# Designing a minibinder against TsaE

A protein surface that mixes oily side chains with acidic ones poses an awkward chemical problem: a binder has to cover the first without leaving the second short of water or hydrogen bonds. This site on TsaE, a tRNA threonylcarbamoyladenosine biosynthesis protein from Bacteroidota, set tyrosines, leucines and isoleucine among glutamates and aspartates, spread over helices and loops.

Target sequence: MEITIKSLDTIHEAAKEFIKGMGKGKVFAFYGKMGAGKTTFIKALCEVLGVEDVITSPTFSLINEYTDGQGNPIYHFDFYRIKKLEEVYDMGYEDYFYSGCLCLLEWPELIEGILPEDVVKITIEEQADGTRKLVCS

Starting 69-residue minibinder: GLEELKAMIRRMSPEELEEFQREFKREYYLFMQAYYDAKRAGTATGAQRRMAARLKAYRRAIMDQLQAQ

Predicted complex (target, then binder):
Amino acid sequence: MEITIKSLDTIHEAAKEFIKGMGKGKVFAFYGKMGAGKTTFIKALCEVLGVEDVITSPTFSLINEYTDGQGNPIYHFDFYRIKKLEEVYDMGYEDYFYSGCLCLLEWPELIEGILPEDVVKITIEEQADGTRKLVCS
Amino acid sequence: GLEELKAMIRRMSPEELEEFQREFKREYYLFMQAYYDAKRAGTATGAQRRMAARLKAYRRAIMDQLQAQ
């Protein structure tokens, strides 16, 4: 799956396209440089799914929980500030990753070794023309 | 058990440990998938709970060794 985000004006359309391509995937790991648009896209995605909560990156708390428009949990993680995997073990990450609920992970690089086998890896890259390309692997 | 696992992985080369981790990660995923499905269905057994705890301890030991190398 490959999605082009032309601008902030079209980001919700890109999020709708992403939803159609999600299939049965539940755990999505977002890769990209700082400023690539990961949090902005995750916000748009949650908005399309009907989340009314304030959507921000949980850099200090490691996780935010939202409720979508159908009452289902969405778990939003940010691993940017972790120092050791013990922090992730101590939060009980298996309860979220194996919950069957949508999990959206920012900065998954430090937890590569514990990502579930069925994780969907998403890379967001800024293109030379200023658009963003979102690629699923 | 756990102490036997720790002794075994300590003797592995980095390449052997990475291969072992890949095999373990696959088994971990398959078990946890089934275990959490059983938990949601209300059918999880005590044996499954004990195995989950054991595998979590094994995962911690393996990841600690990978970081040490």

Every structure and effect reported here came from a computer prediction of the interface, not from a measurement.

The starting design met the target with two helices. Helix 2 presented Q21, K25, Y28, Y29, M32, Y36 and R40 to the region around target Y98 and the loop from E112 to D118. Helix 3 placed K56, R59, R60 and M63 against a patch including target L85, Y89 and E94. All target residues named here are numbered 85 or above, and lower numbers belong to the binder. Each candidate was made from the current lead, the best design up to that point.

Candidate 1. With Y29D, Y36E and R59K, predicted affinity fell sharply. No reliable binding arrangement emerged, so only the old contacts offered clues. Binder Y29 had rested against target Y98 and P116 through D118, Y36 had hydrogen-bonded to D95, and R59 had formed a salt bridge with E94. Putting acids in place of two rings probably cost packing and added repulsion.

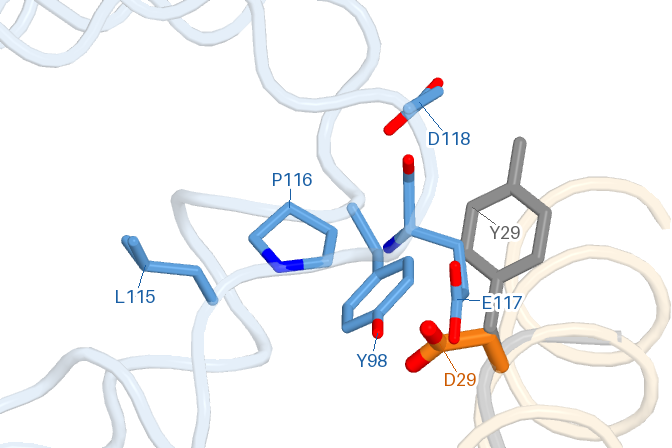
Y29D overlaid on the earlier design's pose, with the old side chain gray, the new one orange, and target Y98 and L115 through D118 blue. Each close-up shows one of several predicted models, with close polar atoms joined by dashes; a bond that most other predictions lack is treated as absent in the text.

Candidate 2. R40G with K56D underperformed badly in silico, leaving the binder's placement uncertain. R40 had hydrogen-bonded to the backbone of target Y98 and S99, which glycine has no side chain to do, and K56 had lain against E94, an unfriendly neighbor for aspartate. Either mutation could have been responsible.

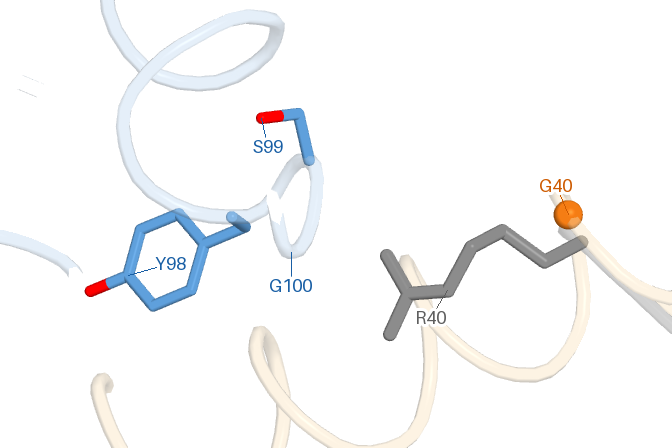
R40G overlaid on the earlier design's pose, near target Y98, S99 and G100.

Candidate 3. Q33K, on helix 2, raised predicted affinity and became the current lead. The glutamine had grazed target Y98 and D118, and the lysine grazed only Y98, so direct contacts did not explain the gain. An extra positive charge may have suited the acidic surface from a distance.

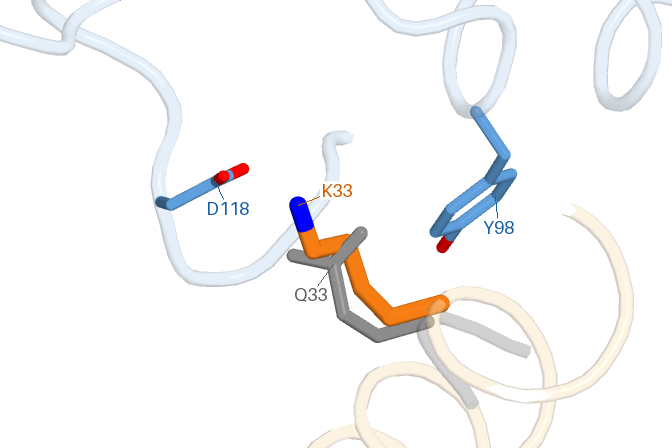
Q33K beside target Y98 and D118.

Candidate 4. K25F and R59W gave much lower predicted affinity and no dependable model of the complex. In the current lead, K25 hydrogen-bonded to the backbone of target E112 and L115, while R59 bonded to Y93 and paired with E94. Bulky, uncharged rings may have fitted poorly at one or both sites.

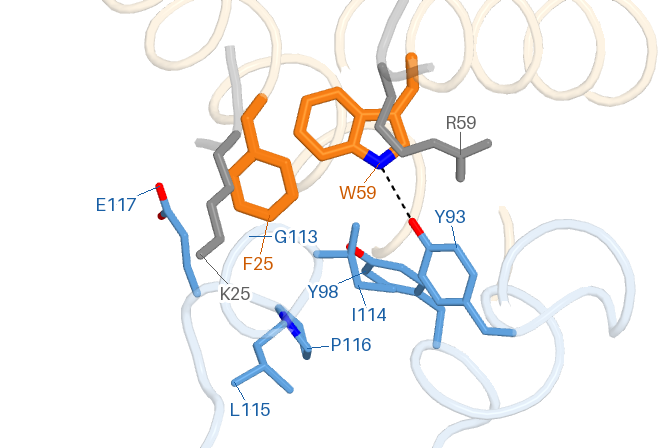
R59W and K25F with target Y93, Y98 and G113 through E117.

Candidate 5. Y28M, A38L and R59M underperformed by a wide margin in silico, and the binder could not be placed with confidence. Methionines could reproduce neither Y28's hydrogen bond nor R59's salt bridge to target E94, while A38 had made no consistent contact. Stripping two polar partners from one glutamate was a plausible cause.

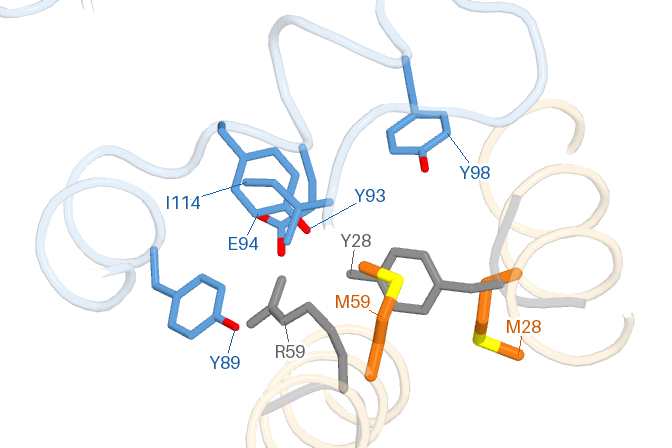
R59M and Y28M among target Y89, Y93, E94, Y98 and I114.

Candidate 6. Predicted affinity was lower with M32F, A53E and R59M. F32 lay against target Y98 as methionine had, and E53 found no lasting partner. M59 kept contact with I114 but gave up Y89, Y93 and E94, while binder Y28 gained a hydrogen bond to Y93. The cost could not be assigned to any one mutation.

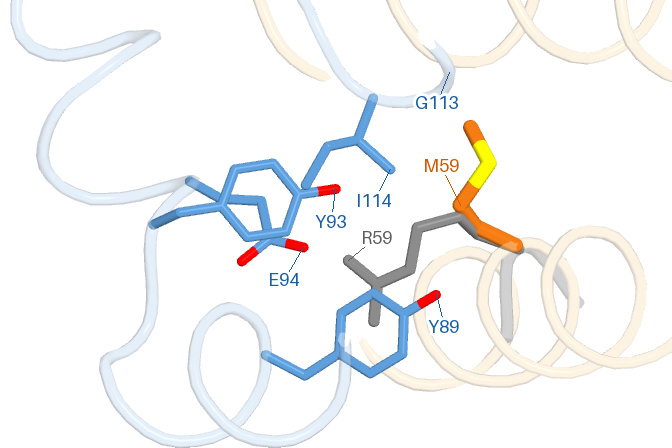
R59M with target Y89, Y93, E94, G113 and I114.

Candidate 7. K25I, Y28K and Q67V sent predicted affinity steeply down, with no trustworthy arrangement to inspect. Q67 had lacked a stable contact, so suspicion fell on the other two positions. Isoleucine could not supply K25's hydrogen bonds to the target loop, and a flexible lysine may have been a poor substitute for Y28 beside E94.

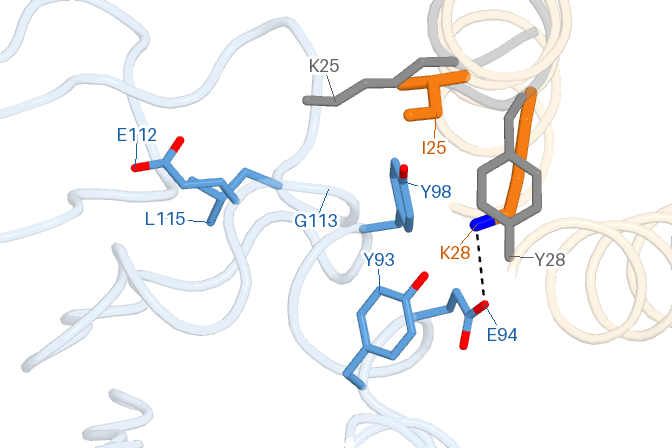
K25I and Y28K with target Y93, E94, Y98, E112, G113 and L115.

Candidate 8. Q21H, M51R and R59M together outperformed the current lead in silico, and all three were carried forward. H21 preserved the hydrogen bond to the backbone of target G113 and also packed against that residue. R51 made no persistent contact, and M59 again held only I114. A flat ring against glycine, which leaves its backbone accessible, may have helped, though no mutation was isolated. The salt bridge from position 59 was evidently dispensable in this combination.

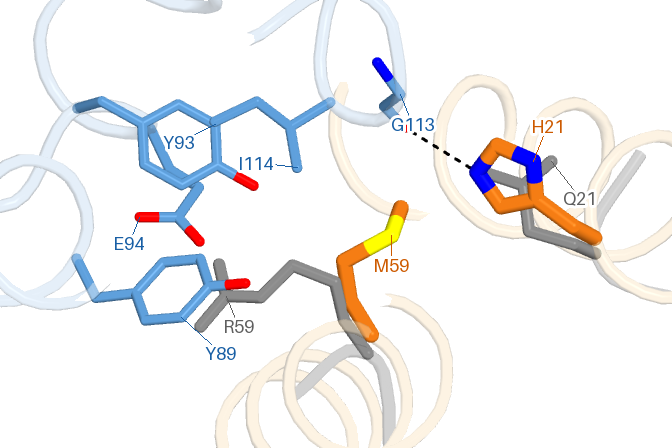
R59M and Q21H near target Y89, Y93, E94, G113 and I114.

Candidate 9. H21I alone made predicted affinity fall a long way. Isoleucine lost both the hydrogen bond and the packing at target G113. Elsewhere, binder K25 switched its backbone bond from E112 to G113, and M63 lost touch with I114. This suggested that a suitable hydrogen-bonding side chain at position 21 helped seat both helices against the loop.

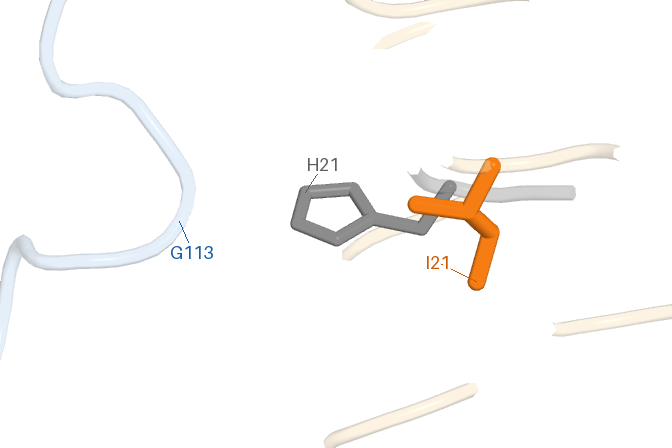
H21I next to target G113.

Candidate 10. R60W, on helix 3, underperformed in silico. Tryptophan retained arginine's contact with target Y89 and added one with E86, while binder K25 gained a backbone bond to L115. These additions did not explain the decline, but losing a positive charge near acidic E86 might have outweighed them.

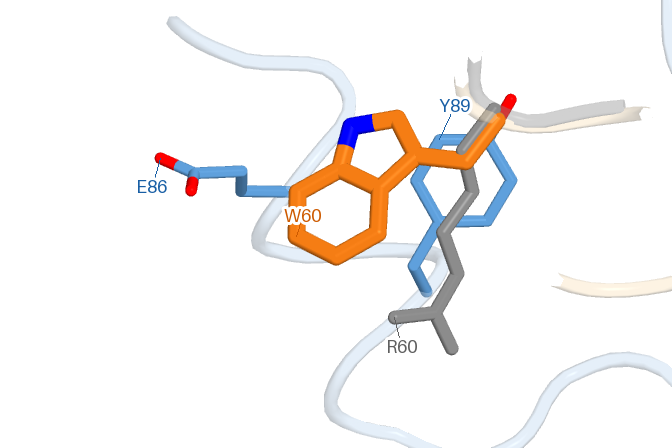
R60W alongside target E86 and Y89.

Candidate 11. With K25H, Y29F and Q67W, predicted affinity fell. H25 bonded to the backbone of target L115 instead of E112 and leaned on E117 instead of G113. F29 kept the ring contacts but lost the hydrogen bond to D118. W67 settled against L85 and L110, and binder K33 gained a salt bridge with D118, yet these gains apparently failed to compensate.

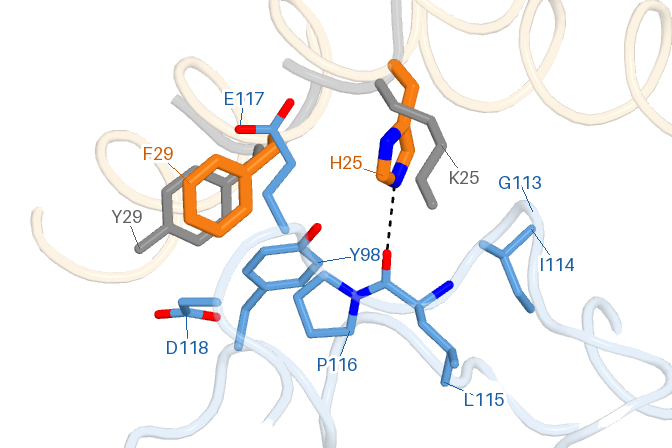
Y29F and K25H with target Y98 and G113 through D118.

Candidate 12. Predicted affinity rose with A34R and Q67M, making this the current lead. Position 34 had no regular target partner before or after, and M67 only brushed L110, where glutamine had brushed L85 and L110. The contacts offered little explanation, although the binder had become more positive, as in candidate 3.

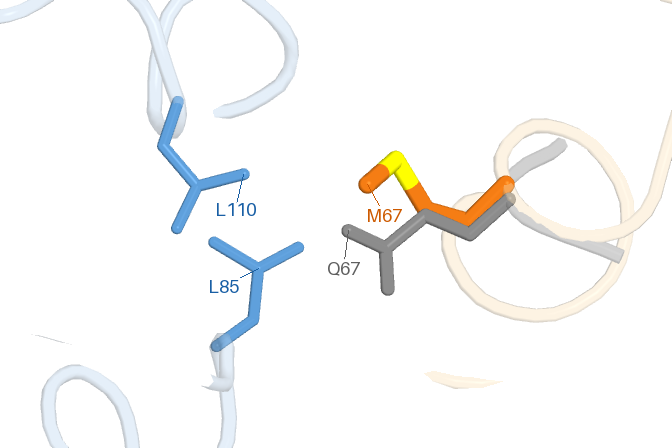
Q67M near target L85 and L110.

Candidate 13. K25L lowered predicted affinity. Lysine had hydrogen-bonded to the backbone of target E112 and rested on G113, whereas leucine merely skimmed G113 and L115. Because this mutation stood alone, it offered cleaner evidence that the loop favored lysine's long reach and charged, hydrogen-donating tip over a purely oily group.

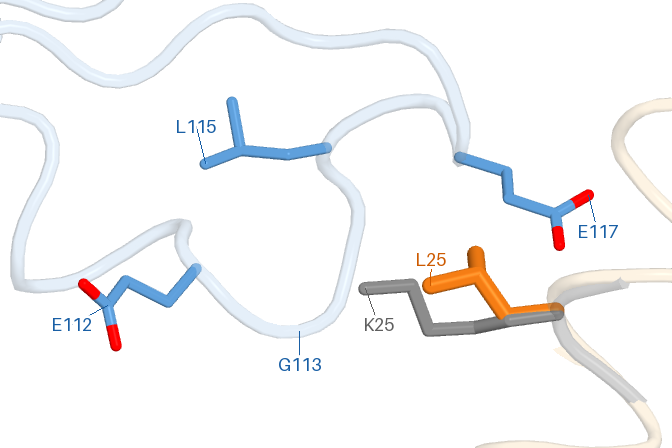
K25L with target E112, G113, L115 and E117.

Candidate 14. Y29T, Y36W and K56L underperformed heavily in silico and yielded no convincing bound structure. Threonine was probably too small to span Y29's contacts from target Y98 to D118. Tryptophan lacked the hydroxyl that Y36 had offered D95, and leucine removed a positive charge beside E94. Their separate effects remained unknown.

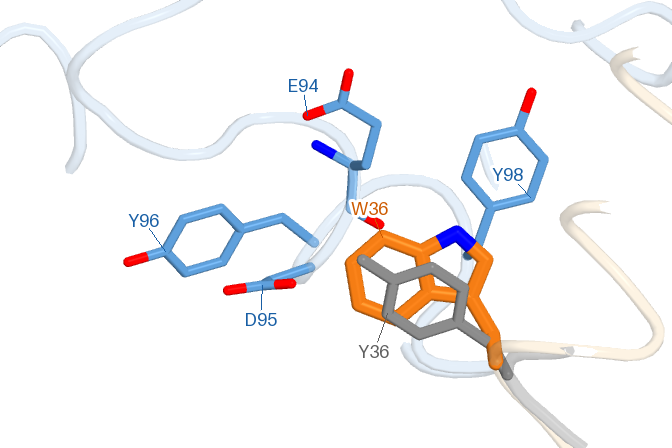
Y36W overlaid on the earlier design's pose, with target E94, D95, Y96 and Y98.

Candidate 15. For K56R with M63F, predicted affinity was far lower. R56 still lay against target E94, and F63 added I111 to methionine's contacts with L85, G113 and I114. Binder D64 gained a hydrogen bond to Y89, while K25 lost its packing on G113. Such modest changes did not account for so large a drop, though the rigid ring may have disturbed the fit.

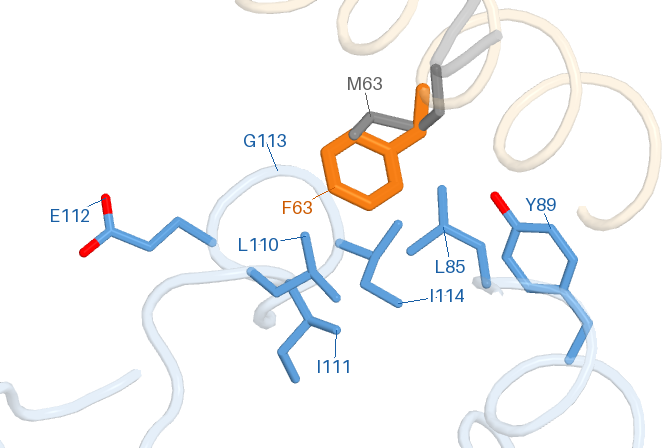
M63F among target L85, Y89 and L110 through I114.

Candidate 16. H21N, M32F and K33Q brought a large fall in predicted affinity, and the complex could not be modelled reliably. K33Q undid an earlier gain, and the smaller asparagine may have lost histidine's fit against target G113. M32F, facing Y98, had now appeared in two underperforming candidates, though never alone.

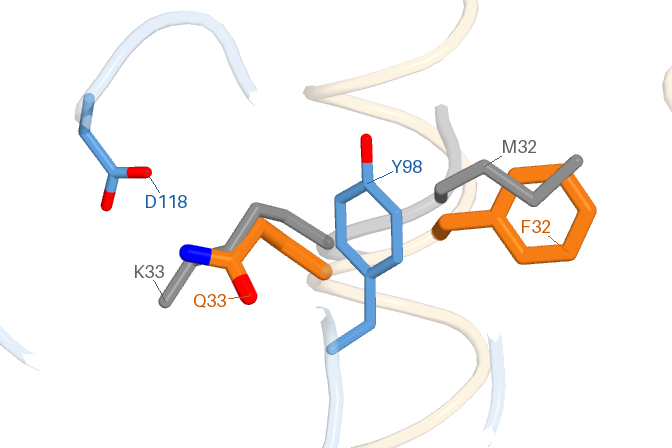
M32F and K33Q beside target Y98 and D118.

Candidate 17. R22Q, Y29F and D64E underperformed the current lead in silico. Position 22 stayed in marginal contact with target E117, and E64 no longer sat close to the like-charged E86. F29 preserved the packing but not the hydrogen bond to D118. That missing bond and the loss of R22's charge were both plausible causes.

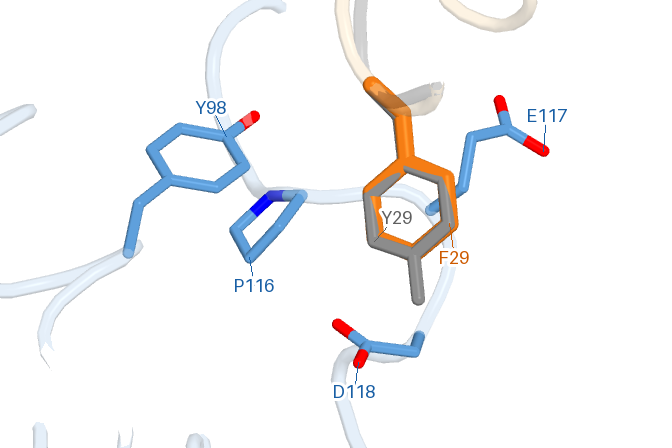
Y29F with target Y98, P116, E117 and D118.

Candidate 18. R26Q paired with Y29F gave lower predicted affinity. Q26, like the arginine before it, only grazed target E117. The bond from position 29 to D118 disappeared again, and new salt bridges from binder K25 to E117 and K33 to D118 did not rescue the design. The tyrosine hydroxyl looked useful, although a positive charge was removed here too.

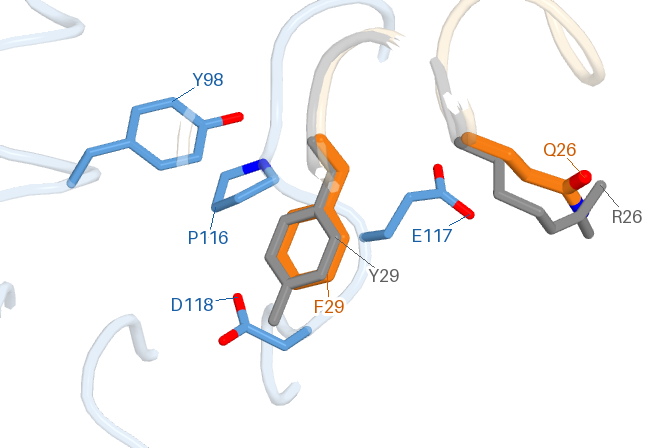
Y29F and R26Q near target Y98 and P116 through D118.

The best design overall was candidate 12, which carried Q21H, Q33K, A34R, M51R, R59M and Q67M. Its predicted affinity was far higher than that of the starting design, and its interface was modelled with confidence.

Final sequence: GLEELKAMIRRMSPEELEEFHREFKREYYLFMKRYYDAKRAGTATGAQRRRAARLKAYMRAIMDQLMAQ

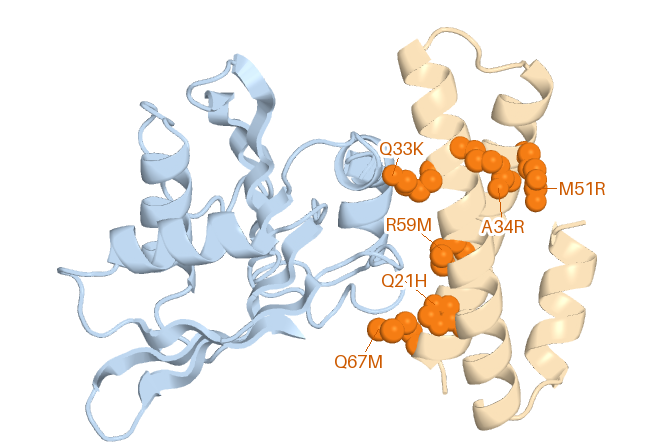
The whole final complex, with the target pale blue, the binder pale orange and the side chains that differ from the start as orange spheres.

Against this target, the predictions favored a binder that offered hydrogen bonds to the loop backbone. Binder H21 engaged target G113 and K25 engaged E112, and a single hydrophobic replacement at either position lowered predicted affinity. Farther along helix 2, the favored designs kept Y28, Y29 and Y36, whose hydroxyls could serve target E94, D118 and D95 respectively. Binder Y29, M32 and Y36 also packed around target Y98, with R40 bonding to the backbone there. Tyrosine seemed to suit this mixed surface by providing both a ring and a polar tip, though that evidence came from combined mutations.

On helix 3, the predictions favored flexible methionines at 59 and 63 against target I114, with M63 also reaching L85, flanked by K56 at E94 and R60 at Y89. Larger aromatic side chains at 59, 60 or 63 appeared only in underperforming candidates, even when they added contacts. So did new acidic residues and any drop in the binder's net charge. Overall, the predictions favored keeping the backbone hydrogen bonds and tyrosines, covering the oily patch without extra bulk, and meeting the target's acids with positive charge.